The target was the CI repressor, or a domain of it, with the sequence: MTAIQKAIETVGGQTALAENLGVKQAHVWNWLWRNKRAPAKYIRQISKATNGSVSESDLLRDHEQQAIKD

The starting design was an 86-residue helical minibinder: SEAEEEAIVMRIAREKLAKYADEYPPAIIERAIQQFKNNFKALKEEPDSPETKREIEEGGAEGFASNPAFQEGLIGLLEEEAAKAQ

In silico complex, binder last:
């Protein structure tokens, strides 16, 4: 399970995370299914939205995992 | 036009999901197709990345709907809609 998926579940869904960050739900959908990672510029904000249960390091690890597969 | 583009996206999504017709109720499949079309519209209006912007500009509605990466997202929408129904 990616950290972005866990973050989405923790905050209560794609729309909830999108509203917290001020982005479109379709952006979060792309992060989840297409990119398999959140953009680096949102990592701190996402971790804060989860009250730290998904850490910045967890979200950065998604980037490392995608780089291995690429 | 926007209506023509949306029809193209939904047609291709419906074609992709045809093999799931025995596995999911038609209503679930239709909700996934609608969400996929809505996401196309949203990403065309405001792309999340330069990559998505380029893909939509170069490939249009057909390119978007036929792109394997976005089709993985379509399958994701199907699974999400099915989970909500449970």
């Amino acid at each position: 399970m990616t950290a972005i998926q866990k973050a989405i579940e923790t905050v209560g869904g794609q729309t909830a995370l999108a509203e917290n960050l001020g982005v479109k739900q379709a952006h979060v959908w792309n992060w989840l299914w297409r990119n398999k990672r959140a953009p680096a510029k949102y990592i701190r904000q996402i971790s804060k939205a989860t009250n730290g249960s998904v850490s910045e390091s967890d979200l950065l690890r998604d980037h490392e995992q995608q780089a291995i597969k690429d | 036009s926007e209506a023509e583009e949306e029809a193209i996206v939904m047609r291709i999504a419906r074609e992709k999901l045809a093999k799931y017709a025995d596995e999911y109720p038609p209503a679930i499949i239709e909700r996934a197709i609608q969400q996929f079309k809505n996401n196309f519209k949203a990403l065309k209006e405001e792309p999340d990345s330069p990559e998505t912007k380029r893909e939509i500009e170069e490939g249009g509605a057909e390119g978007f709907a036929s792109n394997p990466a976005f089709q993985e997202g379509l399958i994701g929408l199907l699974e999400e809609e099915a989970a909500k129904a449970q």

The site centred on a helical stretch of the target bearing Ala26, His27, Trp29, Asn30 and Arg34, flanked by Lys24 and Lys36 in loops. Nonpolar side chains from binder helices 2, 4 and 5 gathered around target Trp29, while binder glutamates paired with the three basic residues. All structures and binding effects described here were computed rather than measured, and may be mistaken.

The first mutant, Phe70Arg, replaced a ring in binder helix 5 that lay against target Trp29 and Arg34. Predicted affinity increased, and the mutant became the running best. Arginine kept both contacts and added a hydrogen bond to target Asn30. Its flat guanidinium group probably supplied both packing surface and polar bonding, enough to outweigh the nearby positive charge of Arg34.

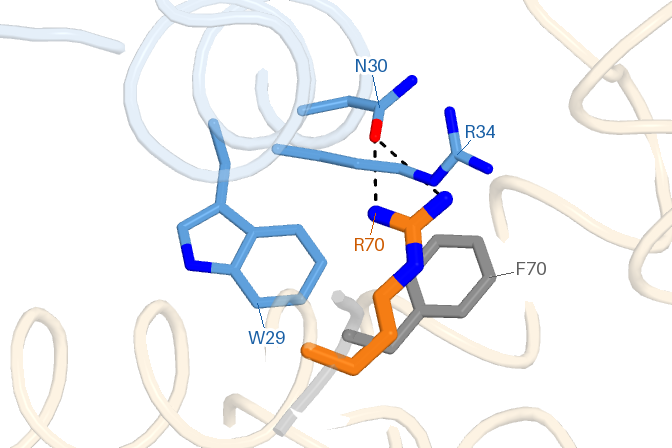
Phe70Arg is shown with the old side chain in gray, the new one in orange, and target Trp29, Asn30 and Arg34 in blue. Here and below, any dashes link polar atoms that lie close in one sampled model; only those that persist from model to model count as bonds in the text.

Next door in the binder, Ala69Leu enlarged a residue that touched target Arg34. Predicted affinity was essentially unchanged, and alanine was retained. Leucine touched the same partner and found no other, so its extra carbons apparently added little.

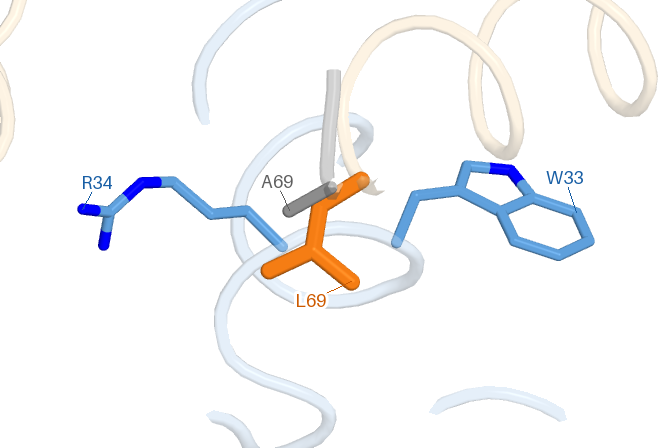
Ala69Leu is shown with target Trp33 and Arg34.

Asn39Glu introduced a charge in binder helix 2, where asparagine rested against target Ala26 and Trp29. The mutant matched the running best in predicted affinity and was set aside. Glutamate preserved both contacts and hydrogen-bonded to target Gln25, a gain perhaps cancelled by the cost of stripping water from a carboxylate.

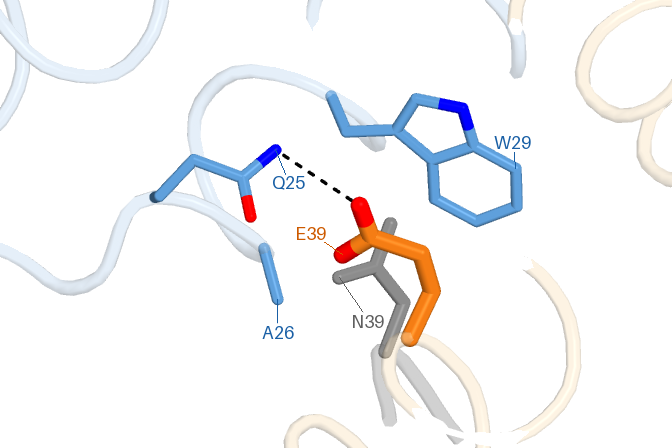
Asn39Glu is shown with target Gln25, Ala26 and Trp29.

Ser49Asp altered a binder loop residue that had no lasting contact with the target. The mutation increased predicted affinity and was carried forward. Aspartate formed hydrogen bonds to target Asn30 and Asn35, which probably anchored the loop. These seemed to outweigh losses elsewhere, including the hydrogen bond from binder Glu80 to target Gln14.

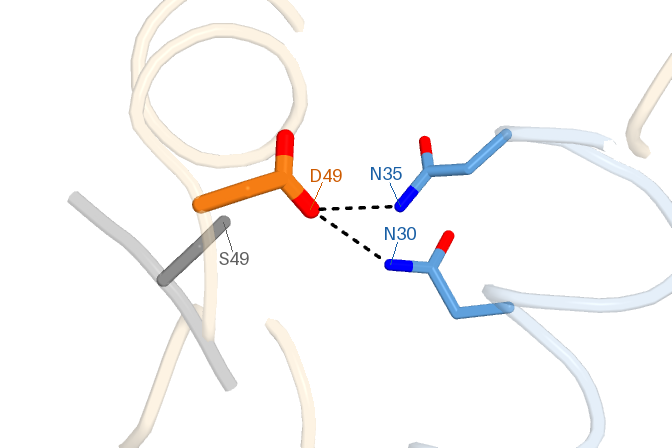
Ser49Asp is shown with target Asn30 and Asn35.

In the same loop, Glu46Tyr replaced a residue that made a salt bridge with target Lys24 and a backbone hydrogen bond to target His27. Predicted affinity held steady, so glutamate stayed. Tyrosine kept the backbone bond and lay against Lys24, suggesting a roughly even trade of charge pairing for packing.

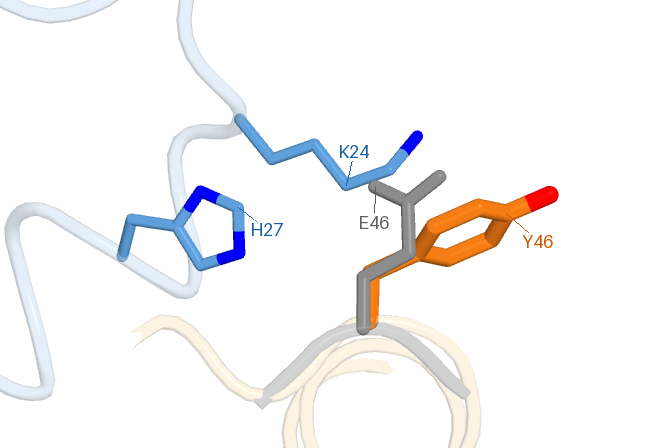
Glu46Tyr is shown with target Lys24 and His27.

Ala42Val added bulk in binder helix 2, where alanine only grazed target Lys24 and Ala26. An increase in predicted affinity made this mutant the running best. Valine settled against both residues, and neighbouring binder Leu43 gained contact with target His27. The two added methyl groups likely filled space that alanine had left open.

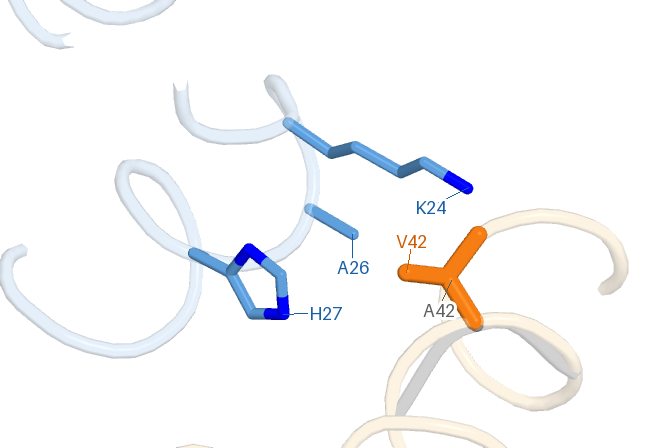
Ala42Val is shown with target Lys24, Ala26 and His27.

Lys19Glu reversed a charge in binder helix 1, at a position with no regular target partner. Predicted affinity hardly moved, and the mutation was dropped. Glutamate also made no lasting contact and was presumably too distant to benefit from the site's basic residues.

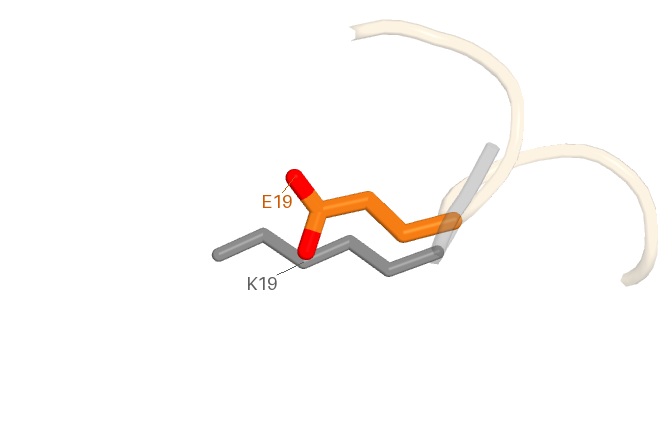
Lys19Glu is shown, with no target residue near enough to draw.

The opposite reversal, Glu79Lys, changed a residue of binder helix 5 that did not engage the target. It left predicted affinity about the same and was not kept. Lysine likewise stayed clear of the target, which probably explained the indifference to charge here.

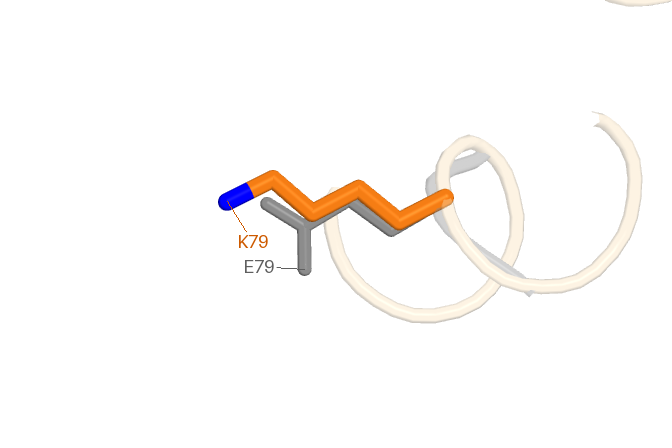
Glu79Lys is shown, with no target residue close by.

Ala27Glu placed an acid in binder helix 2, where alanine lay away from the interface. No appreciable change in predicted affinity followed, and the running best stood. The longer side chain apparently still had no partner within reach.

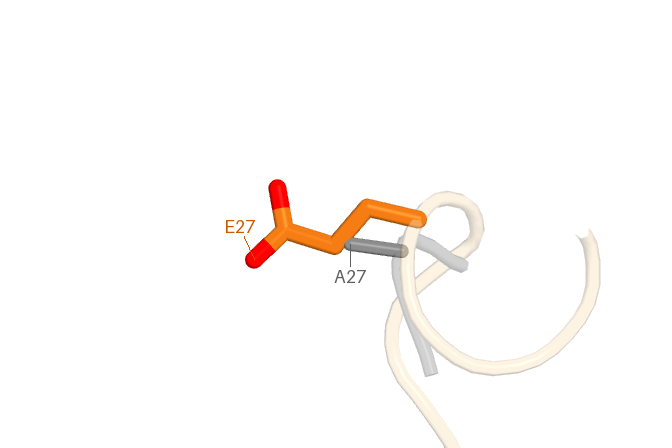
Ala27Glu is shown, with the target too distant to draw.

Val42Leu lengthened the binder side chain that sat against target Lys24 and Ala26. Predicted affinity remained level, and valine was retained. Leucine reached target His27 as well, but binder Gln35 lost its hydrogen bond to target Gln25, and binder Glu46 lost its salt bridge with Lys24. Beyond the size of valine, extra packing seemed to come at the expense of nearby polar contacts.

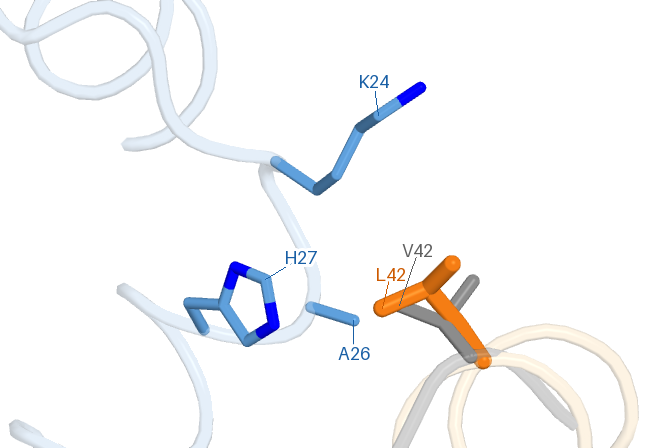
Val42Leu is shown with target Lys24, Ala26 and His27.

Leu77Tyr put an aromatic ring in binder helix 5, where leucine contacted target Trp29. Predicted affinity decreased, and the mutant was discarded. Tyrosine still met Trp29 and both touched and hydrogen-bonded to target Gln25. However, binder Gln35 lost its own bond to Gln25, and binder Ala69 lost contact with target Arg34. The bulky ring may have displaced an existing partner and disturbed the seating of the helix.

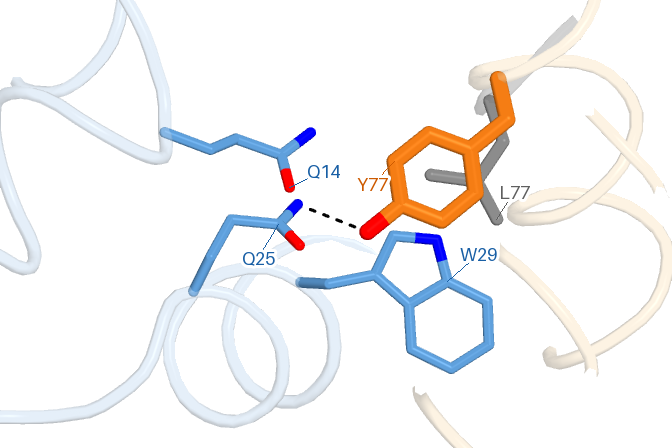
Leu77Tyr is shown with target Gln14, Gln25 and Trp29.

In binder helix 4, Ser66Lys replaced a serine that made no consistent target contact. With predicted affinity much as before, serine stayed. Lysine found no partner either and probably remained in solvent.

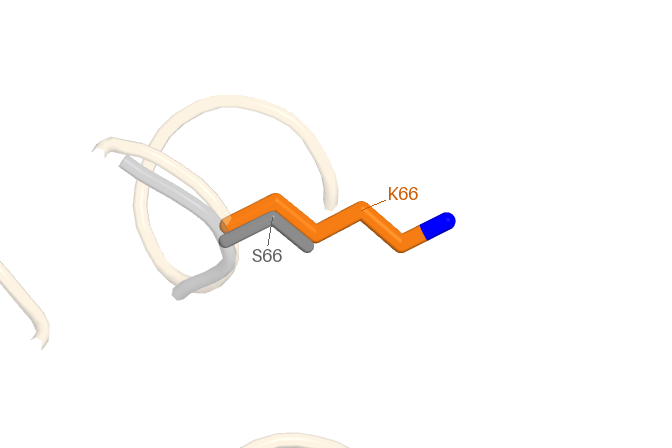
Ser66Lys is shown, with no target residue within drawing range.

Arg70Gln removed the charge from the binder residue that lay against target Trp29 and Arg34 and hydrogen-bonded to target Asn30. Predicted affinity decreased sharply, so arginine was kept. Glutamine retained these contacts without the charge repulsion, but binder Asp49 lost its bond to Asn30, and binder Leu43 lost contact with target Ala26. Arginine may therefore have helped to organize the surrounding interface.

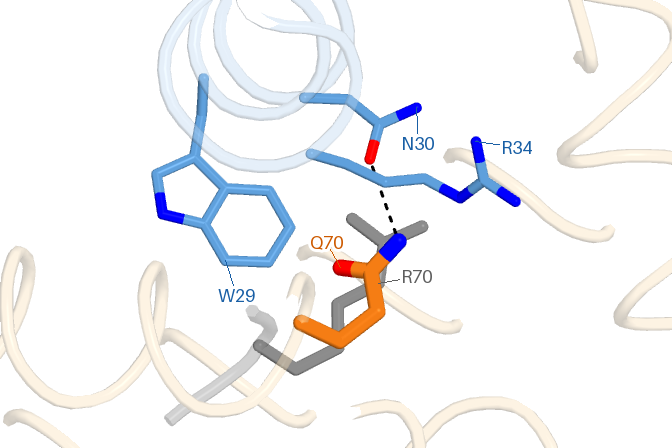
Arg70Gln is shown with target Trp29, Asn30 and Arg34.

Arg70Lys preserved the positive charge at the same binder position, beside target Trp29, Asn30 and Arg34. The result was a large decrease in predicted affinity, and the running best stood. Lysine touched Trp29 and bonded to Asn30, but it stayed near the charge of Arg34 without packing against it, and the bond from binder Asp49 to Asn30 again disappeared. Taken with phenylalanine and glutamine, this suggested that the position needed the shape and multiple hydrogen-bond donors of guanidinium, for which charge alone was no substitute.

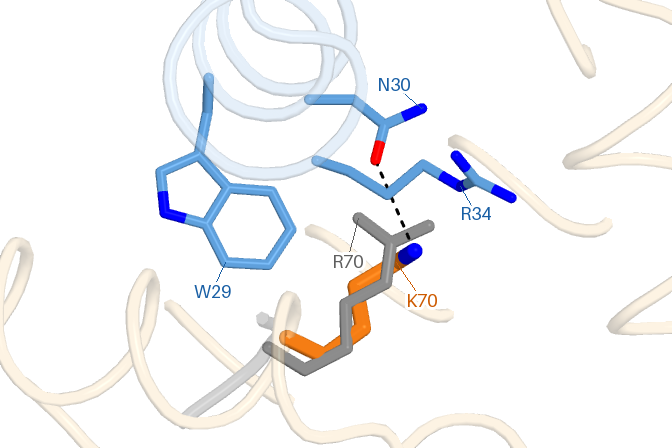
Arg70Lys is shown with target Trp29, Asn30 and Arg34.

Glu51Ala shortened a residue in binder helix 3 that formed a salt bridge with target Arg34. Predicted affinity was little affected, and the mutation was not adopted. Alanine only brushed Arg34. The bridge may have been dispensable because binder Glu55 also paired with that arginine.

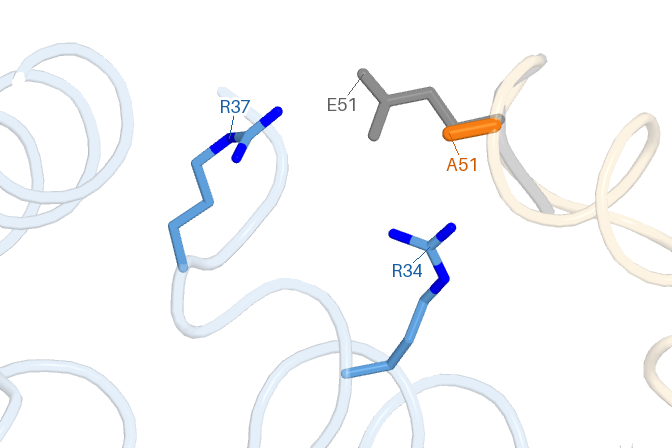
Glu51Ala is shown with target Arg34 and Arg37.

Leu43Gly removed a side chain in binder helix 2 that nestled among target Ala26, His27, Trp29 and Asn30. Predicted affinity decreased steeply, and leucine was retained. Glycine maintained none of these contacts. It probably left a cavity at the centre of the interface, and its flexibility may also have weakened the helix.

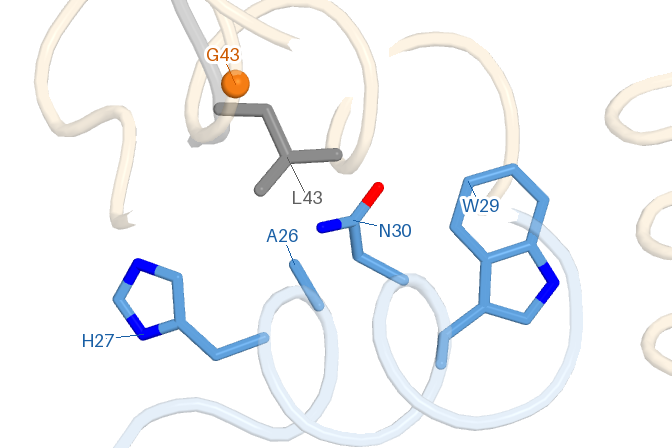
Leu43Gly is shown with target Ala26, His27, Trp29 and Asn30.

The best design overall was Ala42Val/Ser49Asp/Phe70Arg, which had a confidently modelled interface and far higher predicted affinity than the start. Its sequence was: SEAEEEAIVMRIAREKLAKYADEYPPAIIERAIQQFKNNFKVLKEEPDDPETKREIEEGGAEGFASNPARQEGLIGLLEEEAAKAQ

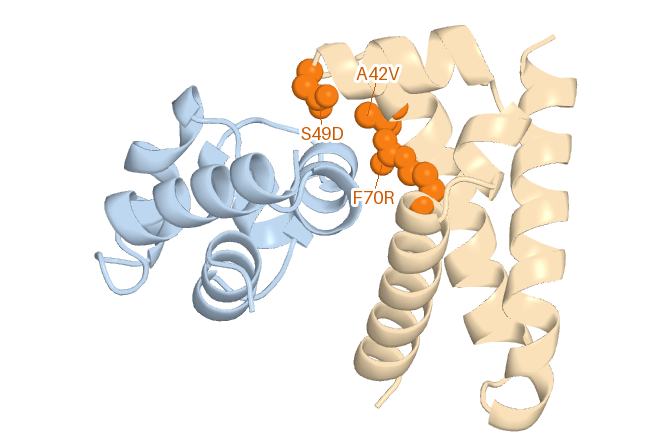
The whole final complex is shown with the target in pale blue, the binder in pale orange, and the side chains of Ala42Val/Ser49Asp/Phe70Arg as orange spheres.

Against this target, the predictions favored a closely fitted nonpolar core beside a hydrogen-bond network. In the core, the binder did best with leucine at 43, valine or leucine at 42 against target Lys24 and Ala26, and leucine at 77 against target Trp29. Binder Phe36 and Phe64 also lined that tryptophan but were not varied. The network centred on target Asn30 and favored aspartate at binder position 49 and arginine at 70, despite the like charge of target Arg34. The salt bridges from binder positions 46 and 51 were individually expendable, and charge changes away from the interface offered no predicted gain. The changes to avoid were removing the side chain at 43, placing tyrosine at 77, and exchanging the arginine at 70, even for lysine.